User: How can a nanobody grip a helical face where greasy side chains lie between polar and charged ones? The target is Alba, an archaeal DNA/RNA-binding protein.

Target: MSAQPSSIYIGKKPLLNYVLAAMINFNSGVDTVILKARGNMIGKAVDVARMVIERMLNTVKIEDIKIDSEFIEQEGGGKRRVSTIEITLKHELA

Starting nanobody: DVQLVESGGGLVQPGGSLRLSCAASESPGPDDVDAWYRQGPGEQRELVAVISVKGLTAYADSVKGRFTISRDNAKNMVYLLMSNLRPEDTAVYYCNRNDEPPWGQGTQVTVSS

Backbone model:
Amino acid sequence: MSAQPSSIYIGKKPLLNYVLAAMINFNSGVDTVILKARGNMIGKAVDVARMVIERMLNTVKIEDIKIDSEFIEQEGGGKRRVSTIEITLKHELA
Amino acid sequence: DVQLVESGGGLVQPGGSLRLSCAASESPGPDDVDAWYRQGPGEQRELVAVISVKGLTAYADSVKGRFTISRDNAKNMVYLLMSNLRPEDTAVYYCNRNDEPPWGQGTQVTVSS
Repeated sequence: MSAQPSSIYIGKKPLLNYVLAAMINFNSGVDTVILKARGNMIGKAVDVARMVIERMLNTVKIEDIKIDSEFIEQEGGGKRRVSTIEITLKHELA
Repeated sequence: DVQLVESGGGLVQPGGSLRLSCAASESPGPDDVDAWYRQGPGEQRELVAVISVKGLTAYADSVKGRFTISRDNAKNMVYLLMSNLRPEDTAVYYCNRNDEPPWGQGTQVTVSS
């Protein structure tokens, strides 16, 4: 299987769009997909992960969850701190 | 709100086939995903298959190789061809856009000898 991970950045598209993207990566032979999100998209990333592992692919597990923060530029100047998440999904060989 | 109407369910023997149809009241946008779900007795509704506007598809492991989702964008139709049906496929089947309300009435599929 390919060892190179693939990253999906969770944004404003419909939830199932990201679920489909993750599934396509795994179907192509990628064994690791990383869901990345920040701020109010974090809950959506969790929903994507759960839907993939609970409903679609029973051989995929959450390998790691990394929570952190970063500074982003605000309109009008300055910076604010936002929460981030990286959810690592990995195909578990039988 | 898009209205989705399921049809094509019925009683079928194990190993049989059925084709479900979903009529949508609106064309999908470029990022929309249509999907089939099912809900068995006493179970939660679960995702079965998804299809993008461009025809990219994915399937739950439990149905892969047996079910085929397809769409006809000109007719605003989404289909689920179910082959080699098993008793555990017995459920009410729903089609939906983007995992968002509203949900249709569903169509009952019963696989029994």

Model: It has to cover the hydrophobic patch without stranding the polar groups around it. Numbering each chain sequentially, nanobody Val33, Val50, Leu56 and Ala58 initially cover target Leu16, Leu20, Ile24 and Met23, respectively, while nanobody Asp31 forms a salt bridge with target Lys13. All structures and effects here are computed predictions, and real binding may differ. Each mutant is compared with the reference, the best nanobody so far.

User: What do p.Asp31Ser, p.Ala35Gly and p.Leu56Arg do?

Model: The mutant comes out behind in the prediction. In CDR1, Ser31 keeps a backbone hydrogen bond to target Asn17 but loses the salt bridge, a plausible cost. Gly35 gives up a faint contact with target Leu16, and Arg56 still meets target Ile24.

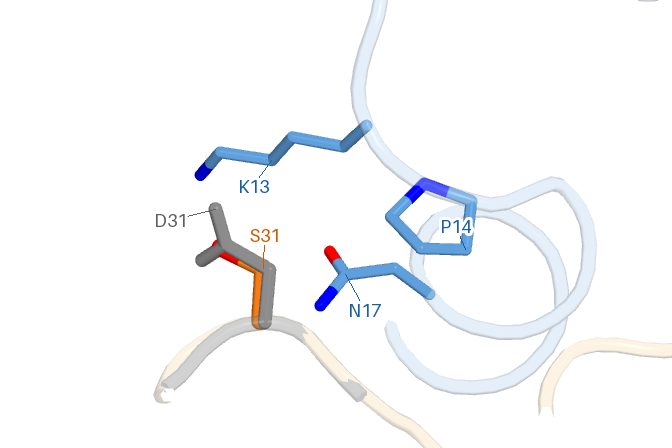
The p.Asp31Ser change near target Lys13 and Asn17, with the old side chain gray, the new one orange and target residues blue. Here and below, any dashes link polar atoms that lie close in one sampled model; the text goes by what most predictions agree on, which may be fewer bonds.

User: And p.Ser52Thr, p.Leu56Arg, p.Ala58Arg and p.Tyr59Asn, all in CDR2?

Model: Predicted affinity decreases sharply. No reliable pose emerges, so explanations are tentative, but arginine may be too large for Ala58's place against target Met23.

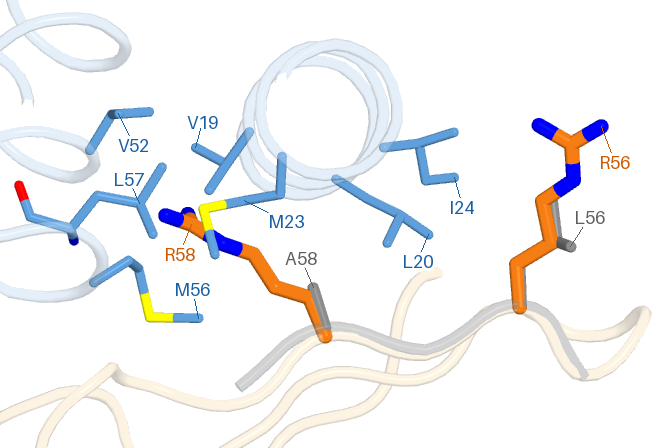
The p.Ala58Arg and p.Leu56Arg changes, overlaid on the reference pose near target Met23 and Ile24.

User: What about p.Ala35Lys, p.Val50Ser and p.Leu56Arg?

Model: These are computed to be strongly unfavorable, and the placement is uncertain. Serine removes hydrophobic cover from target Leu20, and Lys35 may push a charge toward target Leu16.

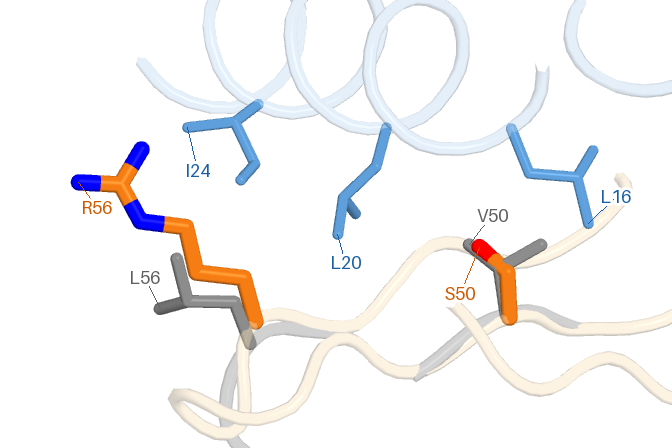
The p.Leu56Arg and p.Val50Ser changes, overlaid on the reference pose near target Leu20 and Ile24.

User: How do p.Leu56Lys, p.Thr57Phe, p.Asn96Ser and p.Asn98His fare?

Model: This mutant comes out ahead in the prediction and becomes the reference. Lys56 still lies against target Ile24, and Phe57 grazes target Leu20 and Ile24. In CDR3, Ser96 and His98 brush target Leu16, while position 98 leaves target Pro14.

The wider interface shifts too. Nanobody Val33 reaches target Leu20, framework Tyr37 and Glu46 meet target Arg55 and Leu57, and contacts with target Met56 fall away. Nanobody Asp99 now pairs with target Arg55, while Asp31 lacks its salt bridge. No single change can be credited.

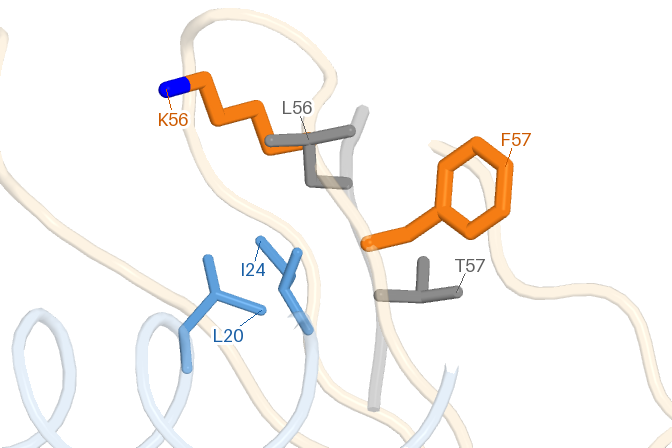
The p.Leu56Lys and p.Thr57Phe changes beside target Leu20 and Ile24.

User: From there, what about p.Ser52Phe, p.Phe57Ile, p.Ala58Leu and p.Tyr59Arg?

Model: Predicted affinity decreases steeply, with no dependable pose. Ser52 and Ala58 sit by target Leu20 and Met23, respectively, where larger side chains may crowd the helix.

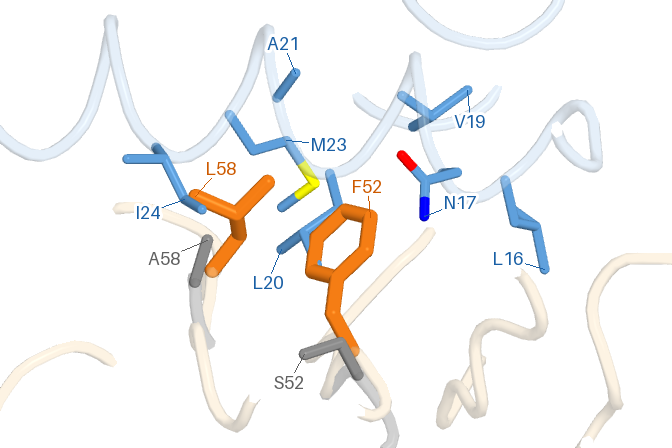
The p.Ala58Leu and p.Ser52Phe changes, overlaid on the reference pose near target Leu20, Met23 and Ile24.

User: What happens with p.Val50Tyr, p.Ser52Trp, p.Ala58Tyr and p.Ser96Tyr?

Model: The mutant falls far behind in the prediction and has no settled placement. Aromatic rings often suit hydrophobic surfaces, but these replace compact residues facing target Leu16, Leu20 and Met23, where room is probably limited.

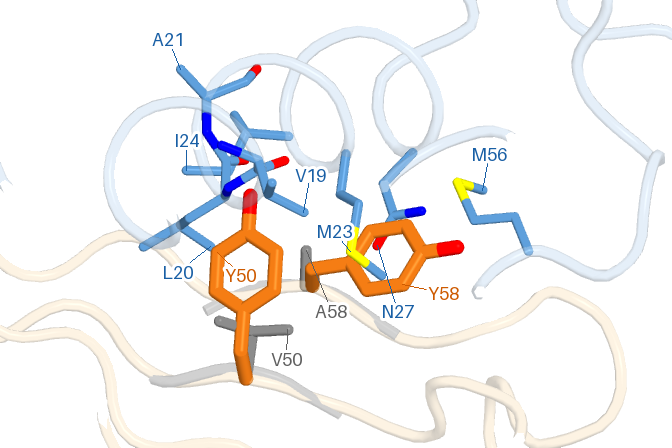
The p.Ala58Tyr and p.Val50Tyr changes, overlaid on the reference pose near target Leu20, Met23 and Ile24.

User: And p.Asp31Tyr, p.Val33Leu, p.Ile51Leu and p.Asp99Trp?

Model: Together they are computed to be highly unfavorable. Trp99 touches target Leu16, Met51 and Arg55 but cannot form aspartate's salt bridge. Leu33 keeps target Leu20 while losing Leu16 and Asn17, Leu51 drifts out of contact, and Tyr31 preserves the old contacts. Framework Tyr37 also loses target Arg55.

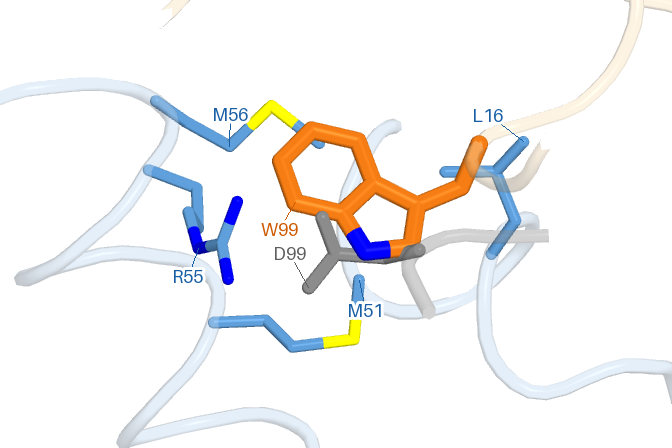
The p.Asp99Trp change among target Leu16, Met51 and Arg55.

User: How about p.Ala35Phe, p.Ala58Leu and p.Ser96Trp?

Model: A large decrease in affinity is predicted, and the pose is unresolved. All three enlarge small residues, two near target Leu16 and one against target Met23 and Ile24, so crowding is a reasonable guess.

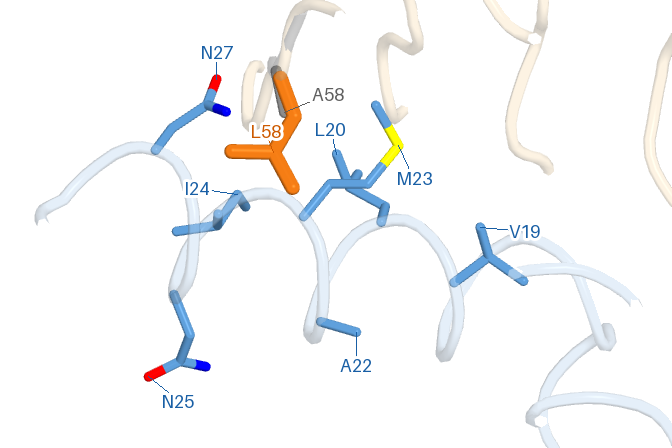
The p.Ala58Leu change, overlaid on the reference pose near target Met23 and Ile24.

User: What do p.Asp31Tyr, p.Ser52Met, p.Phe57Tyr and p.Tyr59Phe give?

Model: They come out far behind in the prediction. Met52 presses more fully on target Leu20, and the other three keep their contacts, including position 59's backbone hydrogen bond to target Asn27. Nanobody Glu100 replaces Asp99 as the partner of target Arg55. These contacts do not clearly explain the loss.

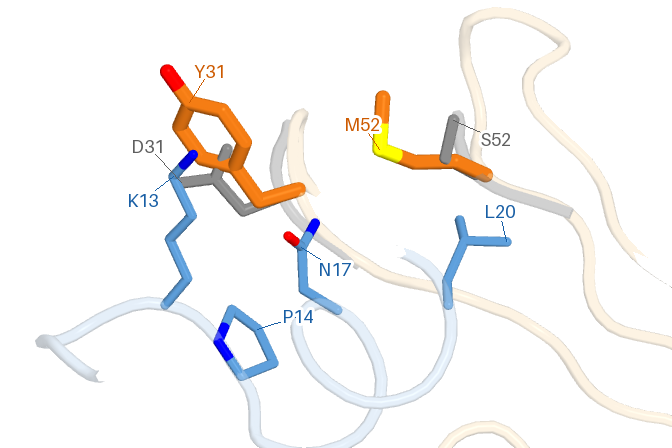
The p.Asp31Tyr and p.Ser52Met changes near target Lys13, Asn17 and Leu20.

User: And p.Asp31Gln, p.Ser52Pro and p.Arg97Thr?

Model: Predicted affinity decreases greatly. Gln31 loses both target Lys13 and Asn17, which may loosen that edge of the interface. Pro52 grazes target Ile24 instead of Leu20, Thr97 still skims target Leu16, and framework Tyr37 leaves target Arg55.

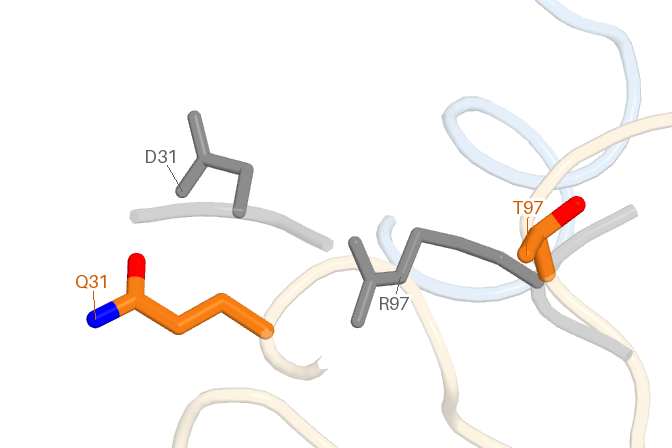
The p.Asp31Gln and p.Arg97Thr changes, with the reference overlaid on the new pose and no target residue close enough to draw.

User: What follows from p.Lys56Leu, p.Phe57Thr and p.Asp99Asn?

Model: The combination is computed to be very unfavorable. Positions 56 and 57 regain their starting residues, and framework contacts with target Met56 return. Asn99, similar to aspartate but uncharged, leaves target Met51 and Arg55 for Leu15. That suggests the charge matters, though the reversions may contribute.

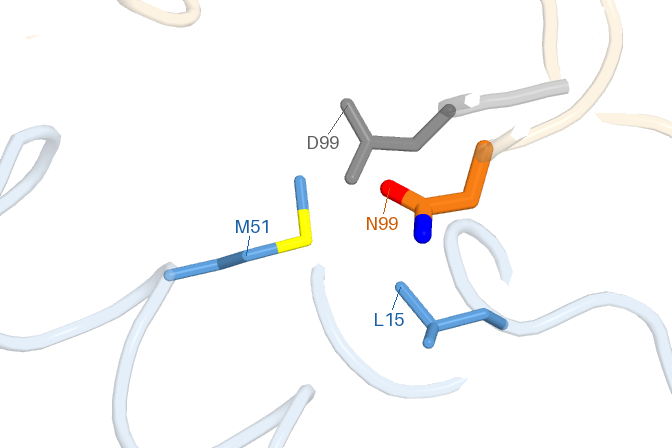
The p.Asp99Asn change near target Leu15 and Met51, with the reference overlaid on the new pose.

User: And p.Lys56Leu with p.Arg97Met and p.Asp99Ile?

Model: This mutant lands far behind in the prediction. Leu56 and Met97 keep their positions' contacts. Ile99 nestles against target Leu15, Leu16 and Met51 but loses Arg55, and framework Tyr37, Glu46 and Asp61 lose their partners. Hydrophobic contact seems a poor substitute for the salt bridge.

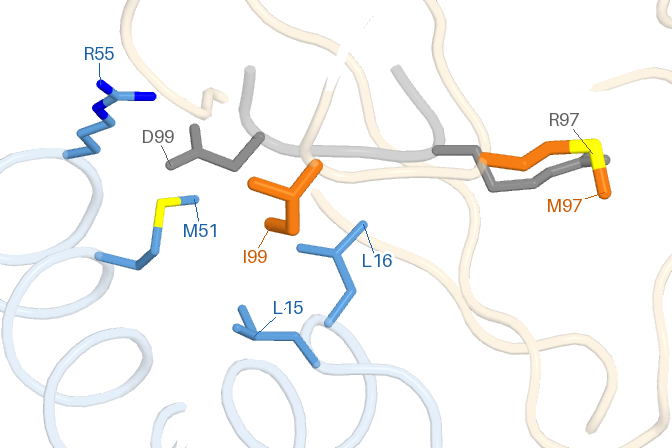
The p.Asp99Ile and p.Arg97Met changes near target Leu15, Leu16, Met51 and Arg55.

User: What about p.Val33Leu, p.Ile51Thr, p.Phe57Tyr and p.Ala58Pro?

Model: Predicted affinity decreases markedly, without a trustworthy pose. Leucine may fit poorly where Val33 meets target Leu16, Asn17 and Leu20, and proline could distort the strand facing target Met23.

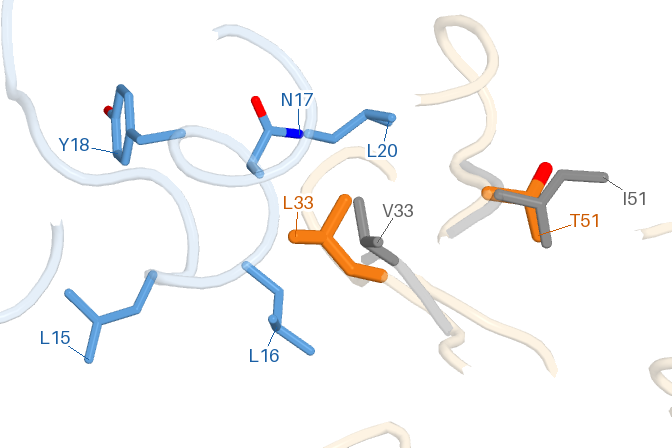
The p.Val33Leu and p.Ile51Thr changes, overlaid on the reference pose near target Leu16, Asn17 and Leu20.

User: How do p.Asp31Glu, p.Val50Pro and p.Phe57Leu compare?

Model: Predicted affinity increases, and this mutant becomes the reference. Glu31 restores the salt bridge to target Lys13 and adds a hydrogen bond to target Asn17, plausibly through its longer reach. Pro50 still covers target Leu20 and Met23, Leu57 remains peripheral, and nanobody Asp99 gains target Leu16. Glutamate offers the clearest explanation, but it is not tested alone.

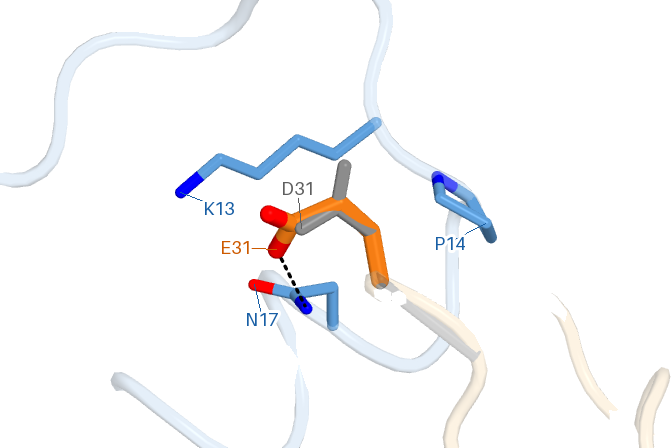
The p.Asp31Glu change beside target Lys13 and Asn17.

User: What do p.Glu31Val, p.Val33His and p.Glu100Val do?

Model: They are computed to be strongly unfavorable, with the placement in doubt. Val31 cannot pair with target Lys13, and His33 brings a polar ring toward target Leu16 and Leu20. Glu100 has no stable contact to lose.

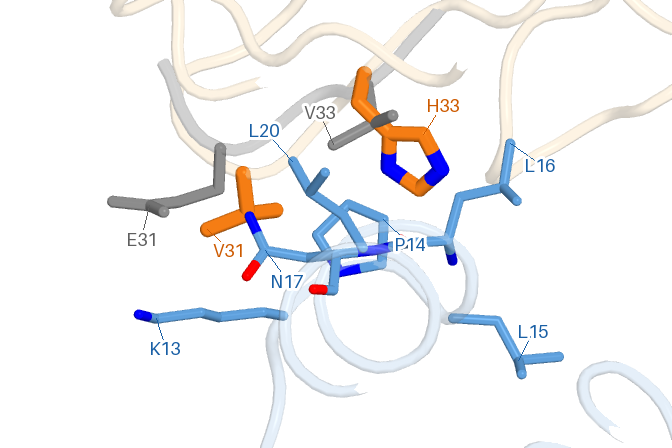
The p.Val33His and p.Glu31Val changes, overlaid on the reference pose near target Lys13, Leu16 and Asn17.

User: And p.Glu31Gly, p.Lys56His, p.Leu57Phe and p.Tyr59Asn?

Model: The mutant comes out behind in the prediction. Gly31 keeps only the backbone hydrogen bond to target Asn17, and His56 merely grazes target Leu20 and Ile24. Phe57 and Asn59 preserve the old contacts. The lost salt bridge to target Lys13 probably contributes.

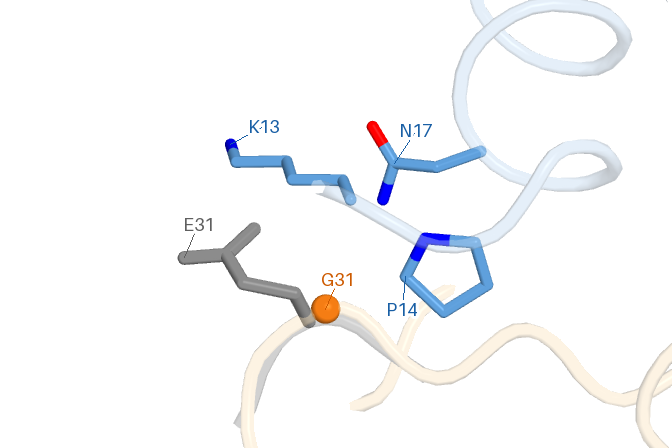
The p.Glu31Gly change beside target Lys13 and Asn17.

User: What about p.Lys56Phe, p.Ala58Trp and p.Tyr59His?

Model: Predicted affinity decreases substantially. Phe56 holds target Ile24, but Trp58 trades that residue for target Asn27, and His59 loses its backbone hydrogen bond. Framework contacts with target Arg55 and Leu57 disappear, as though the large ring displaces the nanobody.

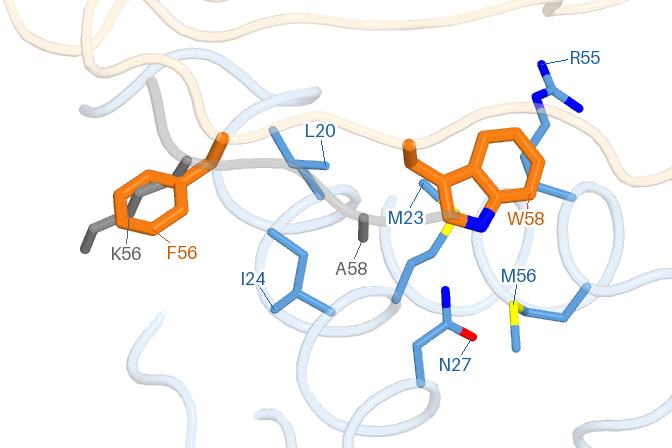
The p.Ala58Trp and p.Lys56Phe changes near target Met23, Ile24 and Asn27.

User: Which design is best overall, and what does this target want?

Model: The best carries p.Asp31Glu, p.Val50Pro, p.Leu56Lys, p.Thr57Leu, p.Asn96Ser and p.Asn98His. It comes out far ahead of the start in the prediction, with a confidently modelled interface.

Final nanobody: DVQLVESGGGLVQPGGSLRLSCAASESPGPEDVDAWYRQGPGEQRELVAPISVKGKLAYADSVKGRFTISRDNAKNMVYLLMSNLRPEDTAVYYCSRHDEPPWGQGTQVTVSS

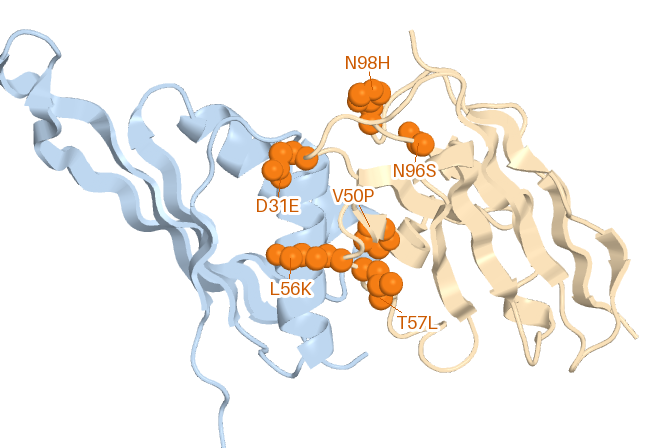
The final complex, with the target pale blue, the nanobody pale orange and side chains that differ from the start as orange spheres.

The predictions favor compact hydrophobic residues at the center: nanobody Val33, Pro50 and Ala58 over target Leu16, Leu20, Met23 and Ile24, with Lys56 alongside. At the edges they favor acids, Glu31 for target Lys13 and Asp99 for target Arg55. Framework Tyr37 and Leu47 also hold target Arg55, while Glu46 meets target Leu57, Asp61 bonds to target His91, and CDR2's Tyr59 makes a backbone bond to target Asn27.

They disfavor removing either acid, replacing Val33, or enlarging the small residues at nanobody positions 35, 52 and 58. Because the changes come in groups, these are recurring patterns, not isolated effects.